# A minibinder for the DUF7832 domain of Parenemella sanctibonifatiensis

The surface covered by the binder was an acidic stretch of a DUF7832 domain-containing protein from *Parenemella sanctibonifatiensis*. Aspartates and glutamates surrounded a tryptophan and a patch of other nonpolar side chains, with glycines and loop backbone nearby. The 78-residue minibinder lay across this surface using its second and fourth helices. Nothing was tested at the bench, and all structures and binding effects were computed.

Target sequence: MTSKFDDMDWHLGGDDFPDDLPEEAAATHIGMYFTWLVERGLVGEDLVREHGAALDQVRSGQLRGSGFIVDQCDGQLLAQYLTEVGAAFTEHVYDSYLEEYGNWGDPNVNIYALPDNDETYSEVQDLLDSRFAEWDPS

Starting binder sequence: QRPLSSPKAKRFLREFERKYSDPRPDKRAGRELRKRIFRELSDEEVEEVMDNLDPELRQHFRPALIMRKARRRLLRRQ

Folding the sequences together gives this model.
Amino acid sequence: MTSKFDDMDWHLGGDDFPDDLPEEAAATHIGMYFTWLVERGLVGEDLVREHGAALDQVRSGQLRGSGFIVDQCDGQLLAQYLTEVGAAFTEHVYDSYLEEYGNWGDPNVNIYALPDNDETYSEVQDLLDSRFAEWDPS
Amino acid sequence: QRPLSSPKAKRFLREFERKYSDPRPDKRAGRELRKRIFRELSDEEVEEVMDNLDPELRQHFRPALIMRKARRRLLRRQ
């Protein structure tokens, strides 16, 4: 099982990351995915214990998921942050999530410049809810 | 698997593996090396590097490459 699924540093080292974007933009797609995990109860007990107040801010919309990833997670999406179900699903879905994310929005807009907003998140939510239902039907 | 045939791909593979086997972390130098690989190599040469790179080192590229490939495919549908 993968211990680290993503890291904003891996995107900052790509030629697709423009010099005129703030470094935090490399975490937008990670933060969107993380917000979904939070809302579906897939974040592990250790993270809840250590960062519960910040997680509450993510749930209320006071803190973007990208902000949590940057400030509390050193820019990383780690398997240890997730429940067993959350980590197993992420292992299953994450590559296809990245592929779909890369296809979104105006193709002439840099992928890291996609807006960190509720409209973008609604696309993420629809995708991940559908993929989760296919993987773990209940 | 693509054989490692490009002289540029060979140089970058050796440089990358040396950089990441060094116990002295230097995130900035690592980022600049990764940027050089993406900017100086053709897509085919990047695949040569990826196919011949130590699997544990591929993760530094794989997520960004997935998004990059999807975005470039979208642009090429013009």

In the starting model, helix 2 of the binder met the target around Asp9, Gly13 and Asp15. Helix 4 ran from the target's Trp10 past Leu98 to the loop containing Pro107. Each candidate carried a set of binder substitutions and was compared with the template, the best design up to that point.

## The tryptophan patch and the binder's framework

The first candidate combined p.His60Arg, p.Pro63Ile and p.Ala64Val in helix 4, and came out far ahead in the prediction. Arg60 lay against the target's Trp10, as histidine had. Ile63 kept proline's contacts with the target's Trp10 and Leu98 but left Asp6. Val64 packed on the target's Trp10 and His11, which alanine had only grazed, while the binder's Met67 lost touch with Tyr112. Fuller nonpolar packing and removal of a proline from a helix may both have helped, although their shares could not be separated. This candidate became the template.

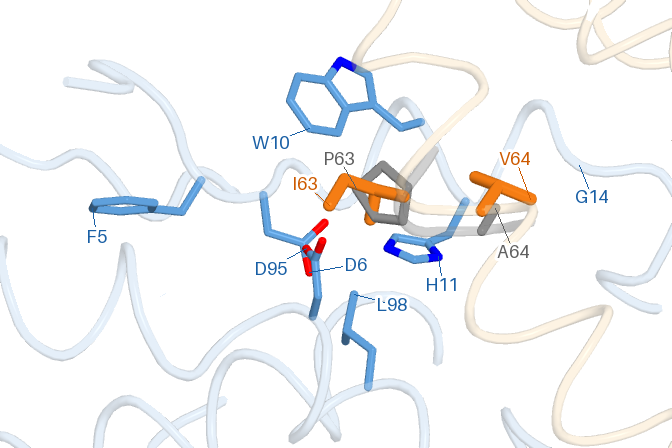
Binder substitutions p.Pro63Ile and p.Ala64Val near the target's Trp10, His11 and Leu98, with old side chains in gray, new ones in orange and target residues in blue. Only one of the repeated predictions is pictured each time, with dashes for its possible hydrogen bonds; the discussion ignores those that don't recur across predictions.

Next came p.Lys8Arg and p.Lys19Phe in helix 1, with p.Arg24Asn in a loop, a set predicted to be beneficial. None of these positions held a lasting contact with the target before or after, so the interface offered no explanation. An effect on the binder's own fold was possible. All three were carried forward.

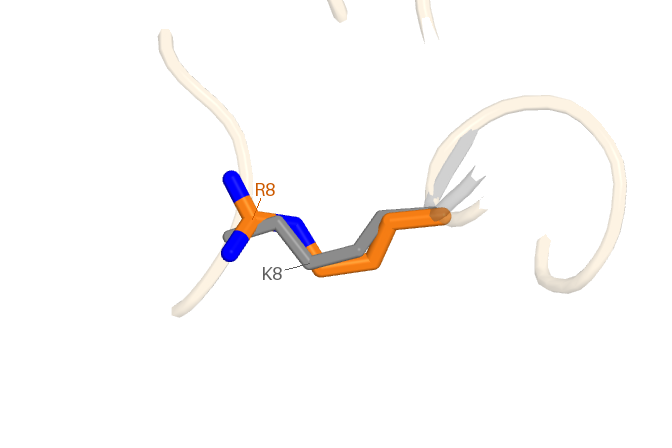
Binder substitution p.Lys8Arg, with no target residue near enough to draw.

Together, p.Gln1Pro, p.Arg34Ser and p.Leu75Gln were predicted to be neutral. Position 1 stayed clear of the target. In helix 2, Ser34 still touched the target's Gly13 but gave up arginine's salt bridge and backbone hydrogen bond to Asp9. In helix 4, Gln75 kept leucine's packing on the target's Pro107 and added a hydrogen bond to its backbone. The binder's Arg60 now paired with Asp9, while its Gln59 and Arg77 bonded to the target's Lys4 backbone and Asn103, respectively. These gains may have offset the loss. The template was unchanged.

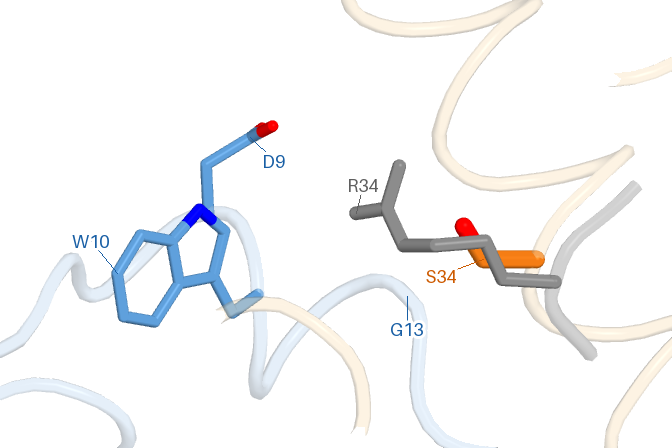
Binder substitution p.Arg34Ser beside the target's Asp9, Trp10 and Gly13.

A candidate with p.Arg14Glu in helix 1 and p.Phe61Leu and p.Leu65Phe in helix 4 was more likely to bind, by the model. Neither the old nor the new side chains engaged the target steadily. However, the binder's Gln59 gained a hydrogen bond to the backbone of the target's Lys4, and Met67 recovered its contact with the target's Tyr112. Altered packing within the binder may have adjusted how helix 4 sat. This became the new template.

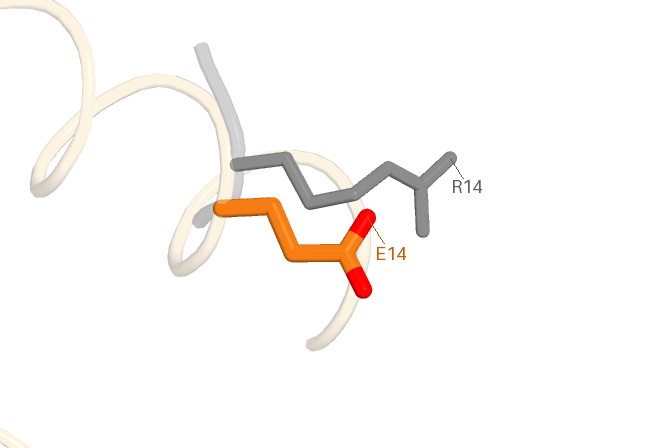
Binder substitution p.Arg14Glu, with no target residue within drawing range.

The combination of p.Asn24Arg, p.Val49Ile and p.Pro55Glu came out level in the prediction. Loop position 24 and position 49 in helix 3 remained away from the target. Glu55, early in helix 4, formed a hydrogen bond to the target's Thr2 where proline had made no stable contact. Such an exposed bond competes with water and may have been worth little. The set was not kept.

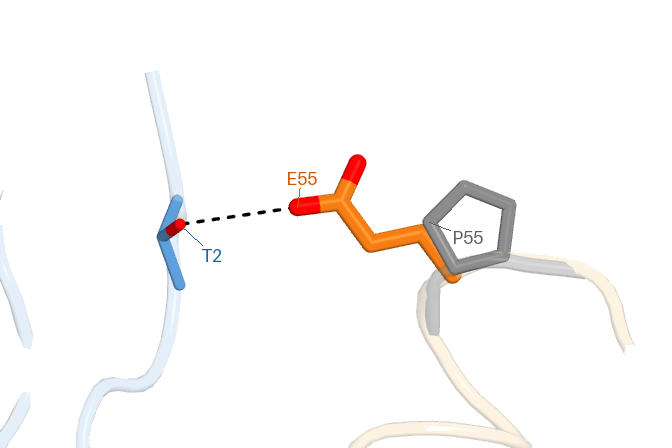
Binder substitution p.Pro55Glu and the target's Thr2.

## Packing along helices 2 and 4

With p.Lys35Arg, p.Gln59Glu and p.Ala70Val, the candidate fell behind in the prediction. Arg35 retained the main-chain hydrogen bond to the target's Gly13, exchanging packing there for a bond to the Leu12 backbone. Glu59 stayed on the target's Trp10 but lost the bond to Lys4. Val70 touched the target's Glu99 but, unlike alanine, not Gly102. Nearby, the binder's Arg71 lost its bonds to the backbone of Gly102 and Trp104, and its Leu74 left the target's Asn103. A branched side chain at 70 may have held the helix away from that loop. The template was retained.

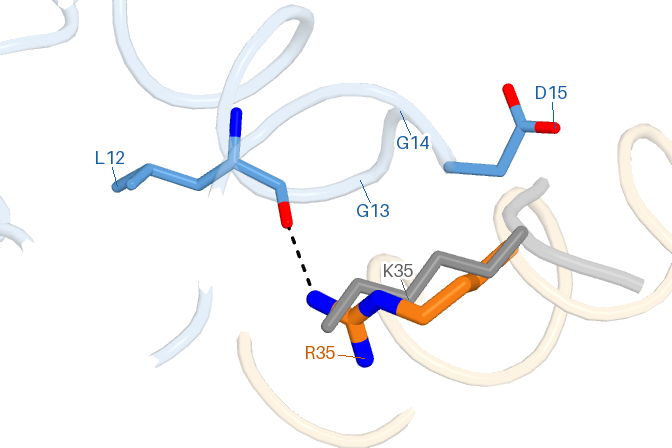
Binder substitution p.Lys35Arg alongside the target's Leu12, Gly13, Gly14 and Asp15.

Restoring three original residues through p.Ile63Pro, p.Val64Ala and p.Phe65Leu was predicted to be deleterious. Pro63 touched the target's Asp6 again, along with Trp10 and Leu98, whereas Ala64 kept His11 but no longer reached Trp10. Position 65 still made no steady contact. The binder's Gln59 moved its backbone bond from the target's Lys4 to Phe5, and its Arg73 paired with Glu99. The result supported the template's residues as a group, plausibly for their packing and helical stability, and they stayed.

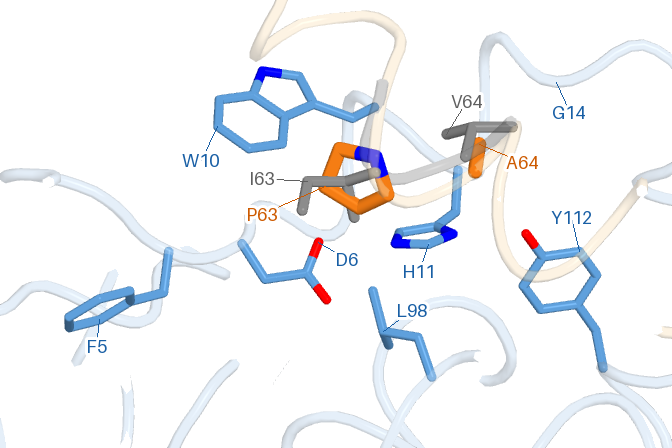
Binder substitutions p.Ile63Pro and p.Val64Ala near the target's Asp6, Trp10, His11 and Leu98.

The set p.Arg34Gly, p.Ile63Arg and p.Met67Ile left the binder less likely to bind, by the model. Gly34 lost the links to the target's Asp9 and only brushed Gly13. Arg63 kept Trp10 and Leu98, added packing on the target's Asp6 and Tyr94, bonded to the Phe5 backbone and paired with Asp95. Ile67 held the target's Leu98 and Ile111 but lost His29 and Tyr112, which the longer methionine had reached. Gln59's bond to the target's Lys4 also disappeared. The new contacts at 63 perhaps could not offset burying a charge, thinning the packing at 67 and placing glycine in a helix. The set was discarded.

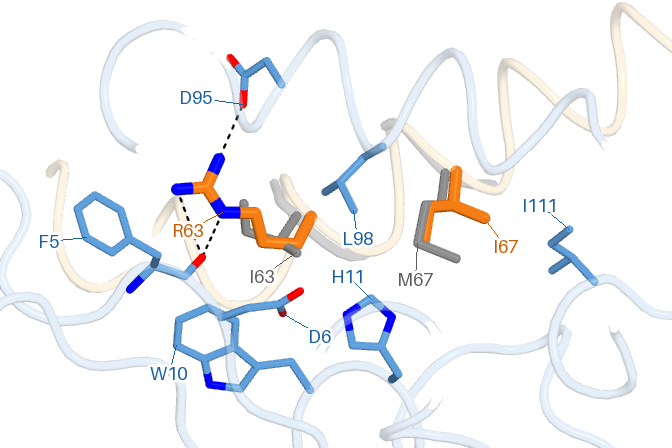
Binder substitutions p.Ile63Arg and p.Met67Ile among the target's Trp10, Asp95, Leu98 and Ile111.

For p.Arg31Gln, p.Phe38Leu and p.Leu75Ile, the predicted effect was strongly harmful. Arg31 had paired with the target's Asp9 and Glu23 and packed on Leu12 and Gly13, whereas neutral Gln31 merely touched Asp15. Leu38 lost phenylalanine's hold on the target's Gly14 and Asp15, while Ile75 stayed on Pro107. The binder's Arg34 abandoned Asp9 and Gly13 for Asp15, and its Glu56 met the target's Lys4 and Trp10. Helix 2 appeared to have slipped from its seat, and the template stood.

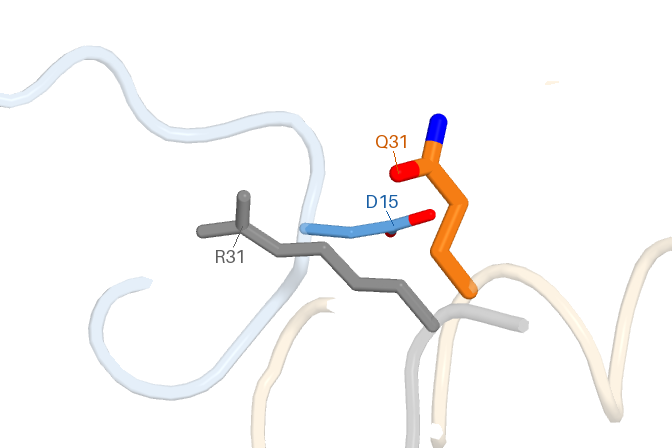
Binder substitution p.Arg31Gln near the target's Asp15, with the old binder laid onto the new pose.

## The rim of the tryptophan patch and the nearby aspartates

Introducing p.Gln59Glu, p.Arg60Met and p.Gln78Arg was predicted to be harmless, though no improvement. Glu59 again lost the bond to the target's Lys4, but both it and Met60 packed on Trp10, suggesting that position 60 did not need its charge. Terminal Arg78 let go of the target's Pro107. The binder's Arg72 gained a salt bridge to Asp16 as its Arg39 left Asp15. The template remained, and p.Gln59Glu now seemed an unlikely cause of the earlier predicted setback.

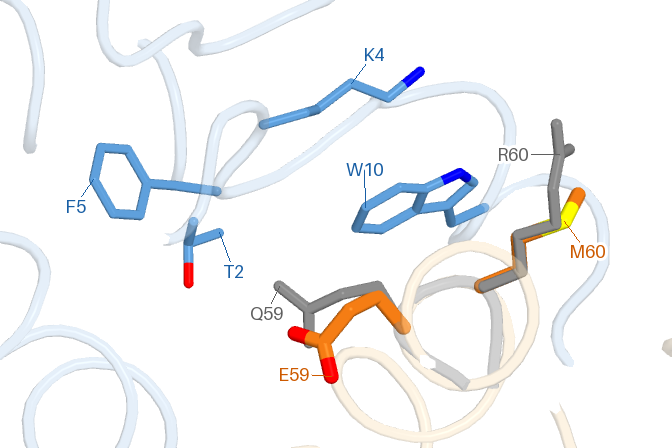
Binder substitutions p.Gln59Glu and p.Arg60Met near the target's Lys4, Phe5 and Trp10.

A candidate bearing p.Arg34Pro, p.Arg60Leu and p.Arg68Pro came out far behind in the prediction. Pro34 lost the target's Asp9 and scarcely met Gly13, while Leu60 preserved the packing on Trp10. Pro68 touched the target's Asp16 in place of arginine's salt bridge to Asp15. The binder's Lys35 lost its main-chain bond to Gly13, and its Phe38 left Gly14, despite some new packing elsewhere. Since serine had been tolerated at 34, lost charge there was an incomplete explanation. Proline lacks the amide hydrogen that a helix needs, and may have distorted both binding helices. None of the three was kept.

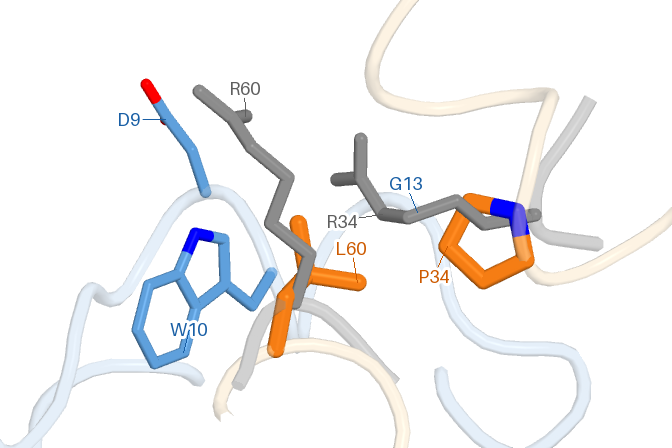
Binder substitutions p.Arg34Pro and p.Arg60Leu near the target's Asp9, Trp10 and Gly13.

The model judged p.Arg39Lys, p.Arg62His and p.Gln78Ser neutral as a group. Lys39 in helix 2 still rested on the target's Asp15, and Ser78 on Pro107. In helix 4, His62 replaced the salt bridge to the target's Asp95 with a hydrogen bond and packing, while Arg72 gained a pairing with Asp16. Each substituted position kept its partner, which probably explained the tolerance. The template did not change.

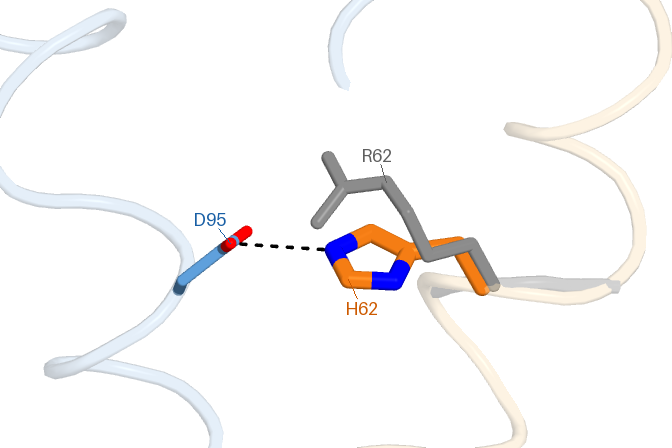
Binder substitution p.Arg62His facing the target's Asp95.

Combining p.Arg62Met, p.Val64Ile and p.Leu75Met made binding much less likely, by the model. Nonpolar Met62 lost the target's Asp95 altogether. Ile64 added Gly14 to valine's contacts with the target's Trp10 and His11, and Met75 remained on Pro107. The binder's Ile63 gained His11 and Tyr94, and Gln59 switched from Lys4 to Phe5, but Phe38 came off the target's Gly14 and Asp15. The missing polar link at 62, crowding of Phe38 by the larger residue at 64, or both could have been responsible. The template was kept.

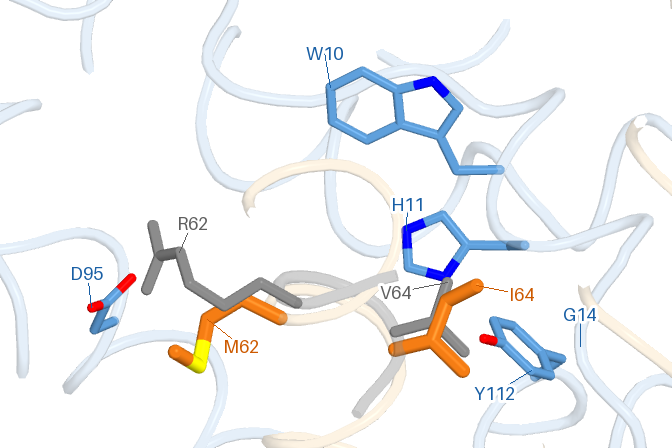
Binder substitutions p.Val64Ile and p.Arg62Met near the target's Trp10, His11, Gly14 and Asp95.

## The target's Asp9 region and Leu98 helix

The substitutions p.Lys27Phe, p.Arg34Lys and p.Ala70Ile were predicted to be strongly deleterious. The binder shifted on the target. In helix 2, Phe27 settled on the target's Gly14 and Asp15, where lysine had only skimmed Asp9 and Asp74, and Lys34 paired with Asp16 instead of Asp9. Ile70 lost both Glu99 and Gly102. The binder's Arg31 moved from the target's Asp9, Leu12 and Gly13 to Asp15, while its Glu56 reached Lys4 and Trp10. As with valine, bulk at 70 may have prevented close approach, though the shift obscured individual effects. The candidate was set aside.

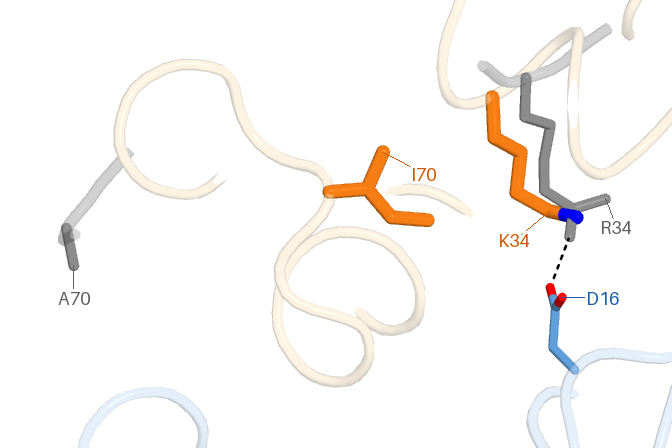
Binder substitutions p.Arg34Lys and p.Ala70Ile with the target's Asp16, shown with the old binder laid onto the new pose.

With p.Arg31Met, p.Ile66Arg and p.Arg72Gln, the prediction dropped far behind the template. The model could not place this binder reliably, so only the former contacts were informative. Arg31 had paired with the target's Asp9 and Glu23, and Arg72 with Asp15, and neither replacement carried a charge. Ile66 had packed on the target's Asp95, Leu98 and Glu99, where arginine may have fitted poorly despite the nearby acids. The template stayed.

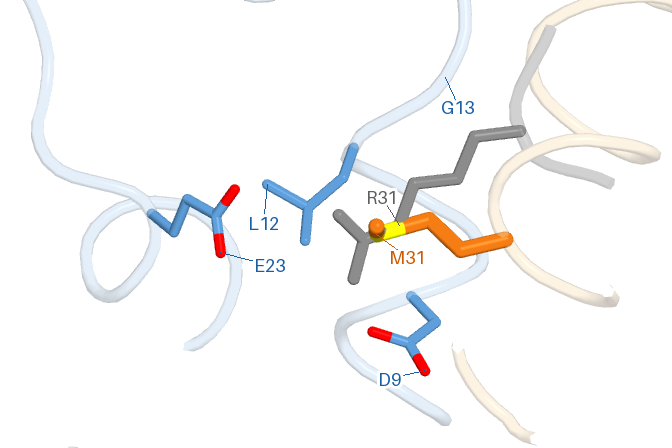
Binder substitution p.Arg31Met with the target's Asp9, Leu12, Gly13 and Glu23.

The helix 4 set p.Arg62Asn, p.Ile66Phe and p.Ala70Pro was predicted to be very harmful. Again no trustworthy binding arrangement emerged. The original residues had lined the target's helix from Asp95 to Gly102. Asparagine may have been too short to reach Asp95, phenylalanine too bulky against Leu98, and proline disruptive to the binder's helix. These substitutions were not adopted.

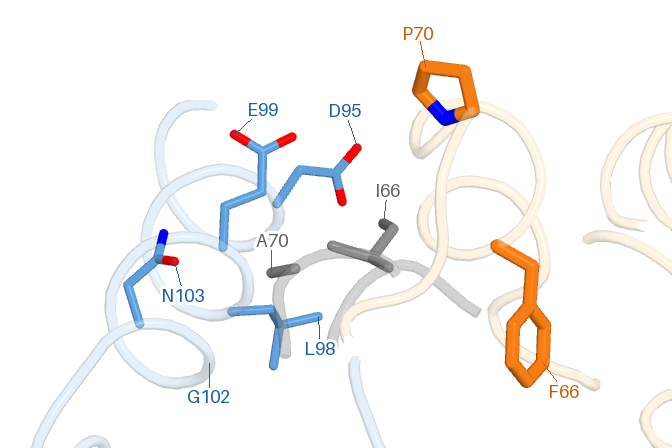
Binder substitutions p.Ile66Phe and p.Ala70Pro near the target's Asp95, Leu98, Glu99 and Gly102, with the variant laid onto the earlier design's pose.

## What the target asked of a binder

The best design was the template established by the fourth candidate. It carried p.Lys8Arg, p.Arg14Glu, p.Lys19Phe, p.Arg24Asn, p.His60Arg, p.Phe61Leu, p.Pro63Ile, p.Ala64Val and p.Leu65Phe. It came out far ahead of the start in the prediction, with a confidently modelled interface.

Final binder sequence: QRPLSSPRAKRFLEEFERFYSDPNPDKRAGRELRKRIFRELSDEEVEEVMDNLDPELRQRLRIVFIMRKARRRLLRRQ

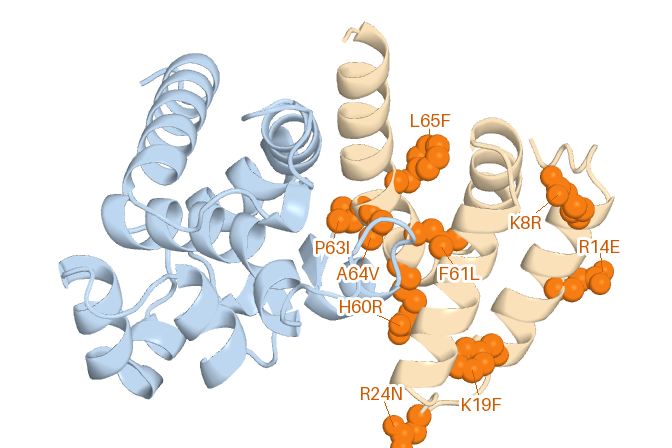
The final complex, with the target in pale blue, the binder in pale orange and side chains differing from the start as orange spheres.

Because substitutions came in groups, individual preferences remained inferences. The predictions favored a nonpolar center on helix 4, with Ile63 and Val64 against the target's Trp10, Ile66 against Leu98, and a long Met67 reaching His29, Ile111 and Tyr112. They favored a small Ala70 beside the target's Gly102, next to Arg71, whose bonds to the target's loop backbone were never tested by substitution.

Around that center, the predictions favored Arg31 between the target's Asp9 and Glu23, aromatic Phe38 over Gly14 and Asp15, and arginine or histidine at 62 to engage Asp95. The binder's Arg68 and Arg72 supplied further positive charge beside Asp15. Positions 39, 59, 60 and 78 accepted some variation, as did 34 and 75 in one combination. The predictions argued against proline within the binding helices, larger side chains at 70, and changes that stripped the charge from 31 or left the target's Asp95 without a polar partner.